# Side-chain swaps in a nanobody against a bacterial DUF6881 domain-containing protein

Target sequence: MMYIQVKWIHSLSSEPVVMYSEIDQSGWEIRKVEVYADGRMGFASSSESKGGSGLSREPLPSIAEIAADPQFEPAEINQIDFERVWSKAHG

Starting nanobody: QVQLQQSGGGLVQAGGSLRLSCAASGRTLSKYDTGWFRQAPGKEREFVGGINKIFGRPTYADSVRGRFTISRDDAKATVYLQMNSLKPEDTAVYYCATSSESGSIDDEDSWDIWGQGTQVTVSS

Predicted starting complex, target first:
């Protein structure tokens, strides 16, 4: 499992500004948390979703591919950081 | 030479629907940000919706979210804007655009190739 954080630079109030992903060995997103500028959170997994969030329908790009687009700032994070955000999104 | 050829548009009554098309030559759409902007008379051009090349994620301006749907047919190299529940304030010239290197998806200066524009008029 790999865990990433992606900051997304834009001015849209209805889109997340930070996205967190749990990614399997084949590059598929298994869980996601989306954080909005006002602090609202959405989440998704194979069994649940909230806040309009959904899992990627394609394997996620590598960190290097994401970083090539200046509107995104990706970073690898550890599982503990992801679980904290996942727990916070659930309330 | 990259060209974007728009089609669709026209006059429709409030509450109606229209579908705009934007066909690309010289670009594989899945490798580019693709999107739609509009400009009403006397106003600045504004973002309507787009699909980011990295994540393939449809994104919409707040004013059209829930009413407009953007989609892409890679085999036909065409991006579509399905406009439902149209309002008189949706009256504008609509432009499609693509970009290989973009900043913010909603910033018109981040887009490098533009279609010719298509008039949409929504009567009350």
């Amino acid at each position: 499992m790999m865990y990433i954080q992606v900051k997304w630079i834009h001015s849209l109030s209805s889109e997340p500004v930070v996205m967190y992903s749990e990614i399997d060995q084949s590059g598929w997103e298994i869980r996601k948390v989306e954080v909005y500028a006002d602090g609202r959170m959405g989440f998704a997994s194979s069994s649940e979703s909230k806040g309009g969030s959904g899992l990627s329908r394609e394997p996620l790009p590598s960190i290097a591919e994401i970083a090539a687009d200046p509107q995104f700032e990706p970073a690898e994070i550890n599982q503990i950081d992801f679980e904290r955000v996942w727990s916070k999104a659930h309330g | 030479q990259v060209q974007l050829q728009q089609s669709g548009g026209g006059l429709v009554q409030a509450g109606g629907s229209l579908r705009l098309s934007c066909a690309a030559s010289g670009r594989t759409l899945s490798k580019y940000d693709t999107g739609w902007f509009r400009q009403a008379p006397g106003k600045e051009r504004e973002f309507v919706g787009g699909i980011n090349k990295i994540f393939g994620r449809p994104t919409y301006a707040d004013s059209v979210r829930g009413r407009f749907t953007i989609s892409r047919d890679d085999a036909k190299a065409t991006v579509y804007l399905q406009m439902n529940s149209l309002k008189p304030e949706d009256t504008a010239v609509y432009y499609c655009a693509t970009s290989s290197e973009s900043g913010s998806i909603d910033d018109e200066d981040s887009w490098d190739i533009w279609g010719q524009g298509t008039q949409v008029t929504v009567s009350s």

The site on the target spanned W8 and the loop from I9 to P16, the strand residues K32 and E34, and a patch formed by P61, I66 and D69 to F72. The nanobody met it mainly through CDR2 and CDR3, with help from the framework. Numbering is sequential along each chain and follows no antibody scheme.

All structures and binding outcomes here were computed, and none was tested by experiment. Each step altered the current lead, the best design so far, and was judged against it.

## Step 1: R57N

The binder's R57, in CDR2, lay against target W8 and P16 and formed salt bridges with E15 and E34, close to the like-charged K32. R57N was predicted to make a far looser binder than the starting design. No reliable complex emerged, probably because asparagine lacks the reach and charge to bridge the two glutamates.

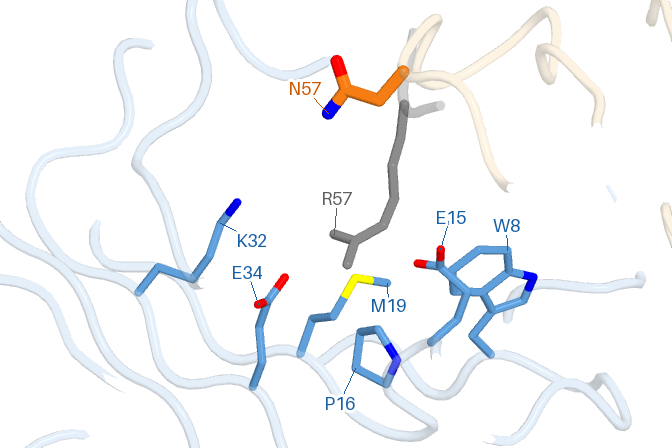
R57N beside target W8, E15, P16, K32 and E34, with the old side chain gray, the new one orange and target residues blue. Here and below, any dashes link polar atoms that lie close in one sampled model; only those that persist from model to model count as bonds in the text.

## Step 2: T59E

T59, also in CDR2, rested on target E15. With T59E, predicted affinity fell sharply, and the binder could not be placed with confidence. A new carboxylate beside E15 would plausibly be repelled.

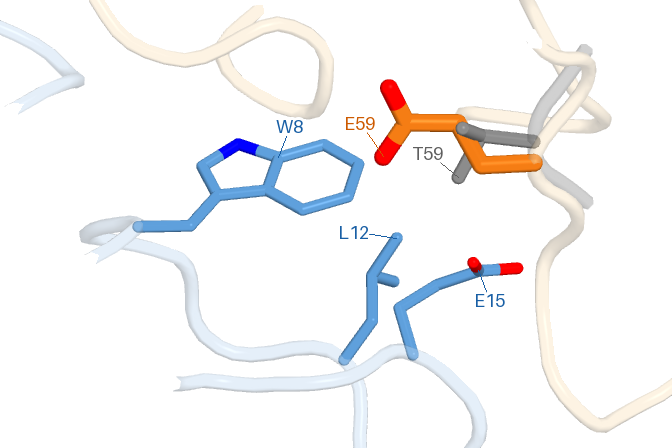
T59E beside target W8, L12 and E15.

## Step 3: I54V and S102N

I54 in CDR2 packed against target P61, I66, D69 and F72, while S102 in CDR3 hydrogen-bonded to Q71. Modelled binding held steady with I54V and S102N together, so the lead was unchanged.

Valine kept all of its partners but P61. N102 bonded to the backbone of target A68 and touched D69 and P70. Elsewhere, the binder's D106 gained a hydrogen bond to target S11, and S104 lost one to the I9 backbone. Gains and losses may have cancelled.

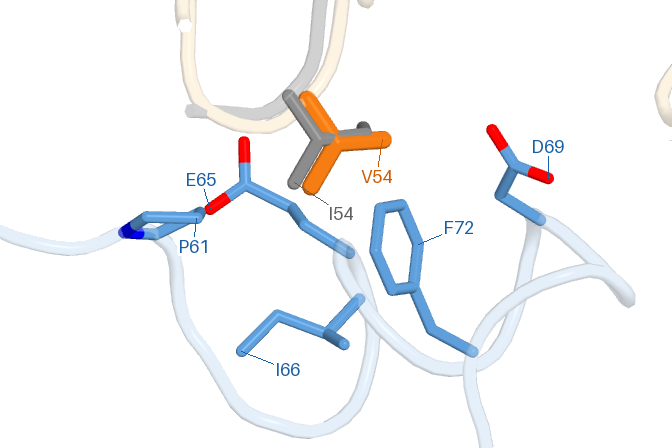
I54V beside target P61, I66, D69 and F72.

## Step 4: I54K

I54K put a long, positive side chain where isoleucine had met target P61, I66, D69 and F72. The binder was expected to hold the target far less firmly, and no dependable pose was found. Although D69 offered an opposite charge, the largely nonpolar patch probably could not accommodate lysine.

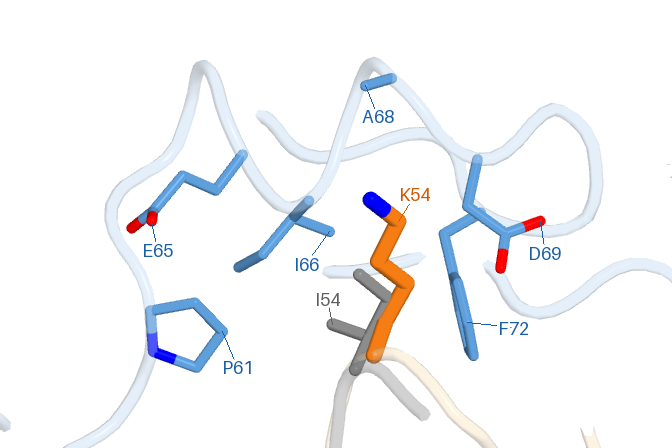
I54K beside target P61, E65, I66, D69 and F72.

## Step 5: I54R

I54R presented arginine to the same target patch. The predicted outcome was a binder much looser than the current lead, with no credible complex. As with lysine, the cost of burying a long, charged group may have outweighed any attraction to D69.

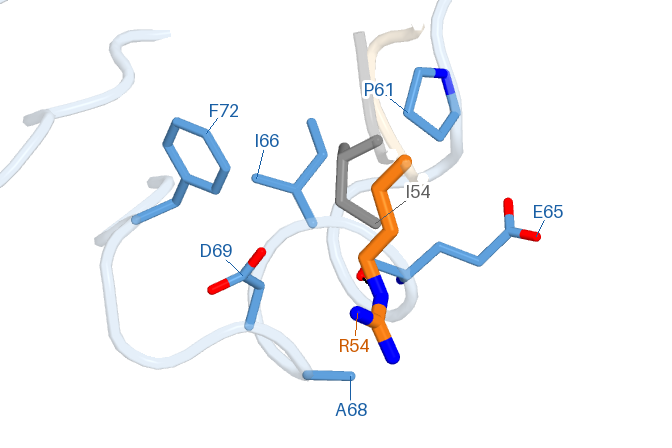
I54R beside target P61, E65, I66, D69 and F72.

## Step 6: S102Y

S102Y replaced the serine that bonded to target Q71. It left the binder, by prediction, neither tighter nor looser, and was not kept. Tyrosine lay against target A68 and P70, but the Q71 bond disappeared, as did the bond from the binder's S104 to target I9. New packing apparently just offset the lost bonds.

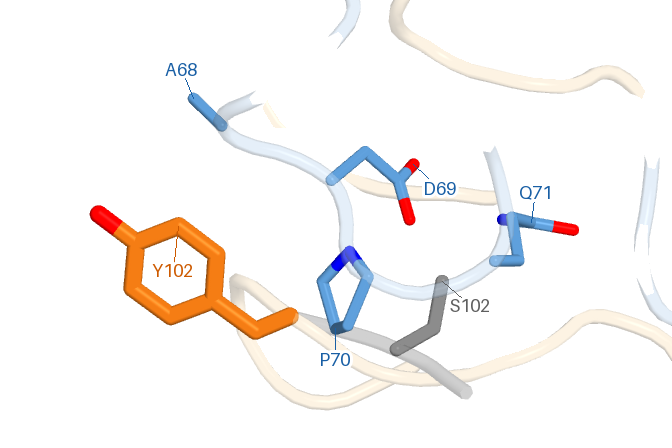
S102Y beside target A68, D69, P70 and Q71.

## Step 7: E101S and D106L

In CDR3, E101 grazed target P70, and D106 sat against S11 and L12. With E101S and D106L, computed affinity dropped steeply and the pose became uncertain. Leucine may have suited the polar S11 poorly, but the two swaps could not be judged separately.

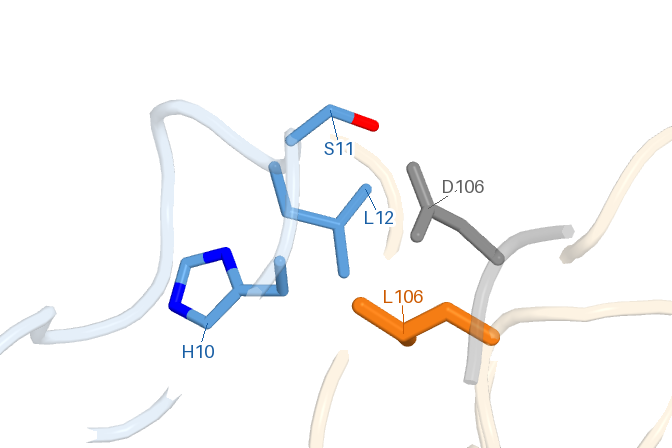
D106L beside target H10, S11 and L12.

## Step 8: G103Y

G103 in CDR3 hydrogen-bonded through its backbone to target Q71. Predicted binding improved with G103Y, and this design became the current lead.

Tyrosine packed on target P70 in place of the Q71 bond. The binder's E101 also settled against P70, and T59 against W8, while F55 lost touch with target L60 and S104 lost its bond to I9. Aromatic rings pack well on proline, which may explain the net gain.

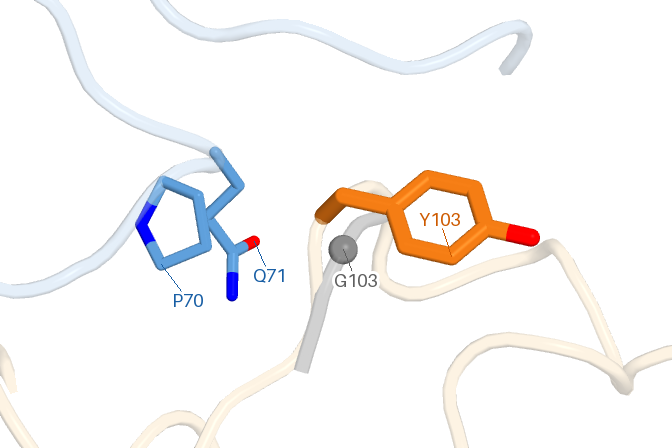
G103Y beside target P70 and Q71.

## Step 9: D106E

In the current lead, D106 bonded to the backbone of target S11 and packed on S11 and L12. With D106E, the modelled binder held the target less firmly. Glutamate kept the packing and still bonded to S11, though no longer to its backbone. The extra methylene probably moved the carboxylate out of its best position.

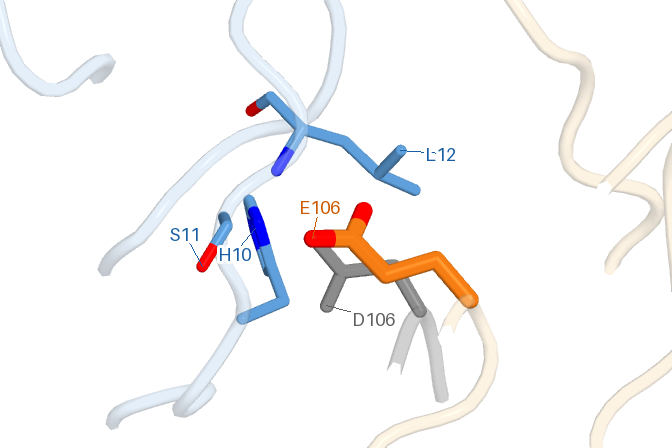
D106E beside target H10, S11 and L12.

## Step 10: T59L

T59 now touched both W8 and E15 of the target. The prediction for T59L was a binder looser than the current lead. Yet leucine added a contact with target L12, and the binder's Y60 and D62 gained hydrogen bonds to S14. These contacts did not explain the loss, though crowding was possible.

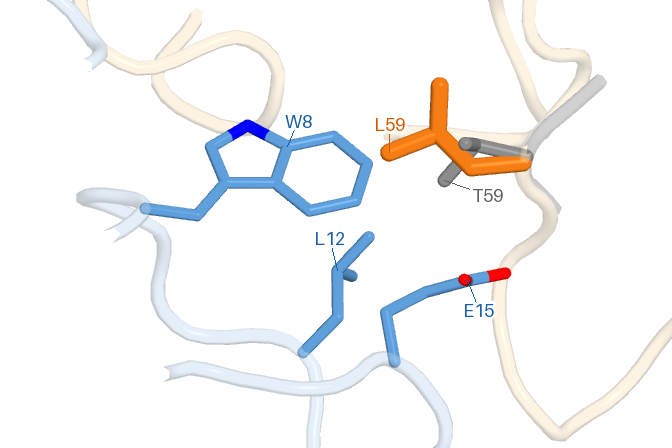
T59L beside target W8, L12 and E15.

## Step 11: R57G

R57G removed the side chain that lay on target W8 and P16 and paired with E15 and E34. The swap was expected to make a far looser binder, and it yielded no trustworthy pose. Together with R57N, this suggested that arginine's length and charge anchored the interface.

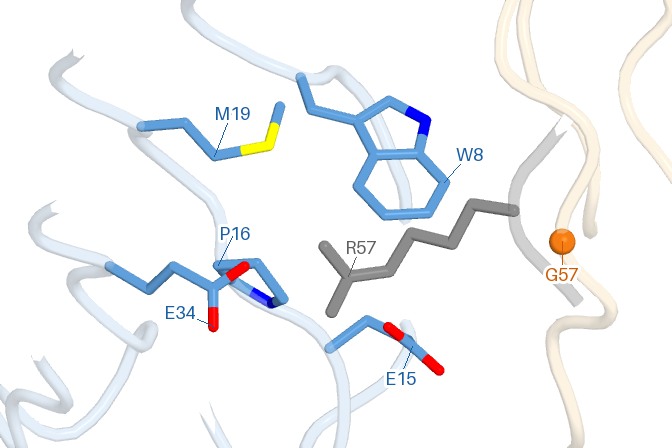
R57G beside target W8, E15, P16 and E34.

## Step 12: D106I

D106I put a branched hydrocarbon in place of the aspartate that bonded to the target's S11 backbone. Predicted affinity decreased greatly, and no convincing complex formed. An isoleucine side chain cannot hydrogen-bond, and the neighboring target L12 apparently offered too little in compensation.

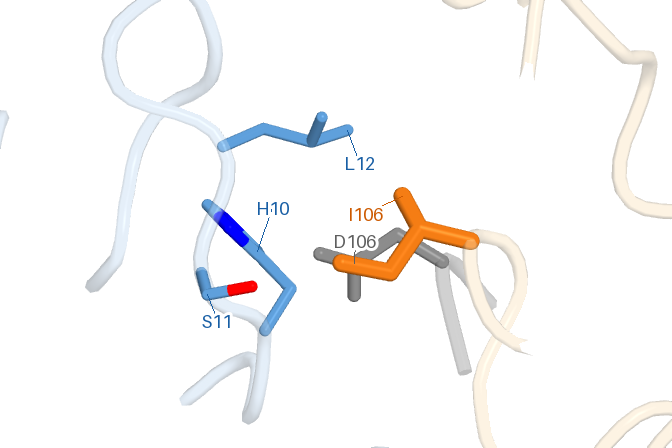
D106I beside target H10, S11 and L12.

## Step 13: D33I

D33 in CDR1 sat near target D69, a pairing of like charges. Computed binding worsened greatly with D33I, leaving the pose in doubt. The contacts gave no explanation, since the swap removed an apparent repulsion. Aspartate may have supported the surrounding loops or suited the polar environment.

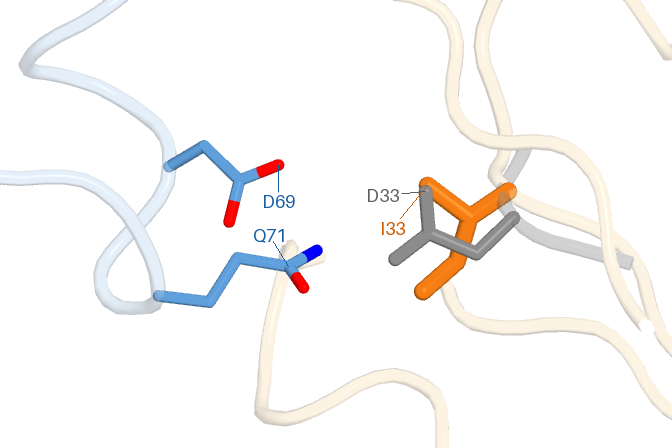
D33I beside target D69 and Q71.

## Step 14: P58G and D106Y

P58 in CDR2 only brushed target E15, while D106 bonded to S11 and packed on L12. With P58G and D106Y, the binder was predicted to grip far less firmly and had no reliable placement. Glycine could have loosened CDR2, and tyrosine lacked the short carboxylate, so either might have been responsible.

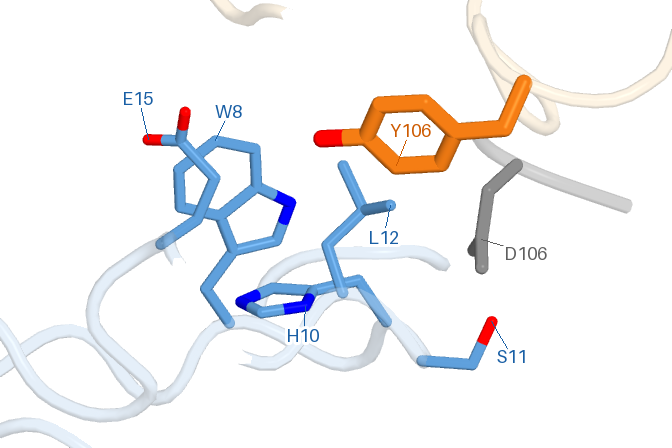
D106Y beside target W8, H10, S11, L12 and E15.

## Step 15: I54T

In the current lead, I54 packed on target P61, I66 and D69. The computed outcome for I54T was a tighter binder, which took over as lead.

Threonine kept all three contacts and added a hydrogen bond to D69, while the binder's D62 gained one to the backbone of target S14. Compact and branched like isoleucine, threonine probably preserved the fit while giving the carboxylate an uncharged partner.

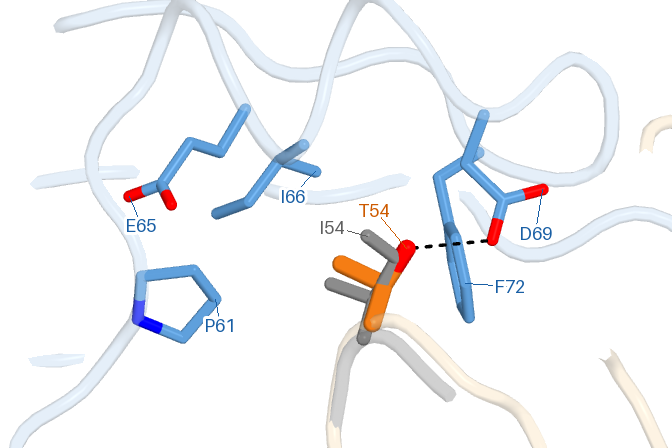
I54T beside target P61, E65, I66, D69 and F72.

## Step 16: T54E

T54E replaced the threonine that packed on target P61 and I66 and bonded to D69. It was predicted to make a much looser binder, with no secure pose. Glutamate would have brought a long, charged side chain into the patch, as lysine and arginine did, and probably repelled D69 as well.

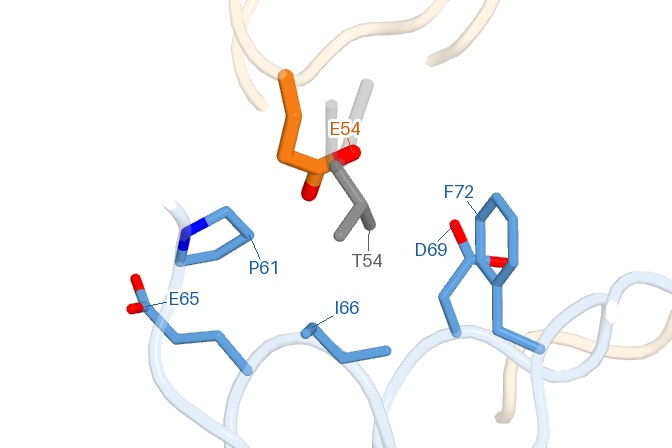
T54E, laid onto the earlier design's pose, beside target P61, E65, I66, D69 and F72.

## Step 17: S104R

S104 in CDR3 made only glancing contact with target I9, H10 and Q71. With S104R, expected affinity increased, and the swap joined the lead. Arginine lay against target H10 and hydrogen-bonded to S11, its length apparently reaching a loop that serine had scarcely engaged.

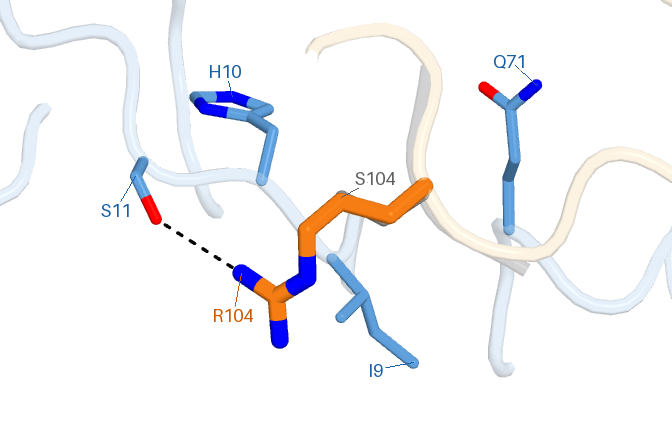
S104R beside target I9, H10, S11 and Q71.

## Step 18: T59A and S102N

T59 packed on target W8 and E15, while S102 now only skimmed D69, P70 and Q71. Modelled binding improved with T59A and S102N, and both were kept.

Alanine retained both contacts, asparagine remained peripheral, and the binder's R65 stopped packing on target S14. The contacts did not account for the gain. A smaller residue at 59 may have fitted more easily, but neither swap was tested alone.

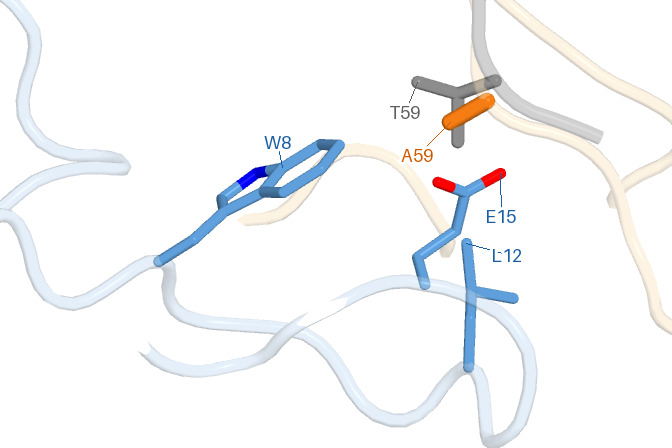
T59A beside target W8, L12 and E15.

## The final design

The best design carried I54T, T59A, S102N, G103Y and S104R. Its interface was modelled with confidence, and it was predicted to bind far better than the starting nanobody.

Final sequence: QVQLQQSGGGLVQAGGSLRLSCAASGRTLSKYDTGWFRQAPGKEREFVGGINKTFGRPAYADSVRGRFTISRDDAKATVYLQMNSLKPEDTAVYYCATSSENYRIDDEDSWDIWGQGTQVTVSS

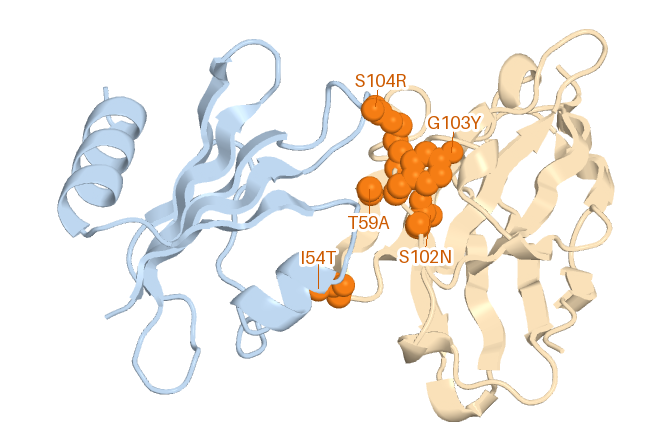
The whole final complex, with the target pale blue, the binder pale orange and side chains that differ from the start as orange spheres.

## What this target wants from a binder

In CDR2, the predictions favored arginine at 57, lying on target W8 and P16 and pairing with E15 and E34. Position 54 needed a compact, uncharged side chain, with threonine best placed to pack on P61 and I66 while bonding to D69. Position 59 appeared to prefer a small, neutral residue.

In CDR3, they favored tyrosine at 103 against target P70, arginine at 104 reaching S11, and aspartate at 106 for the S11 backbone. Position 102 was more tolerant. In CDR1, D33 was worth keeping despite its proximity to target D69, and in the final model it bonded to Q71.

Other binder contacts persisted without being varied: N52 and K53 with target D69, F55 with the nonpolar patch, F47 with L12, and D62 and R65 with the S13 to E15 stretch.

The predictions argued against long, charged residues at 54, shortening R57, glutamate or leucine at 59, isoleucine at 33, and lengthening D106 or making it hydrophobic.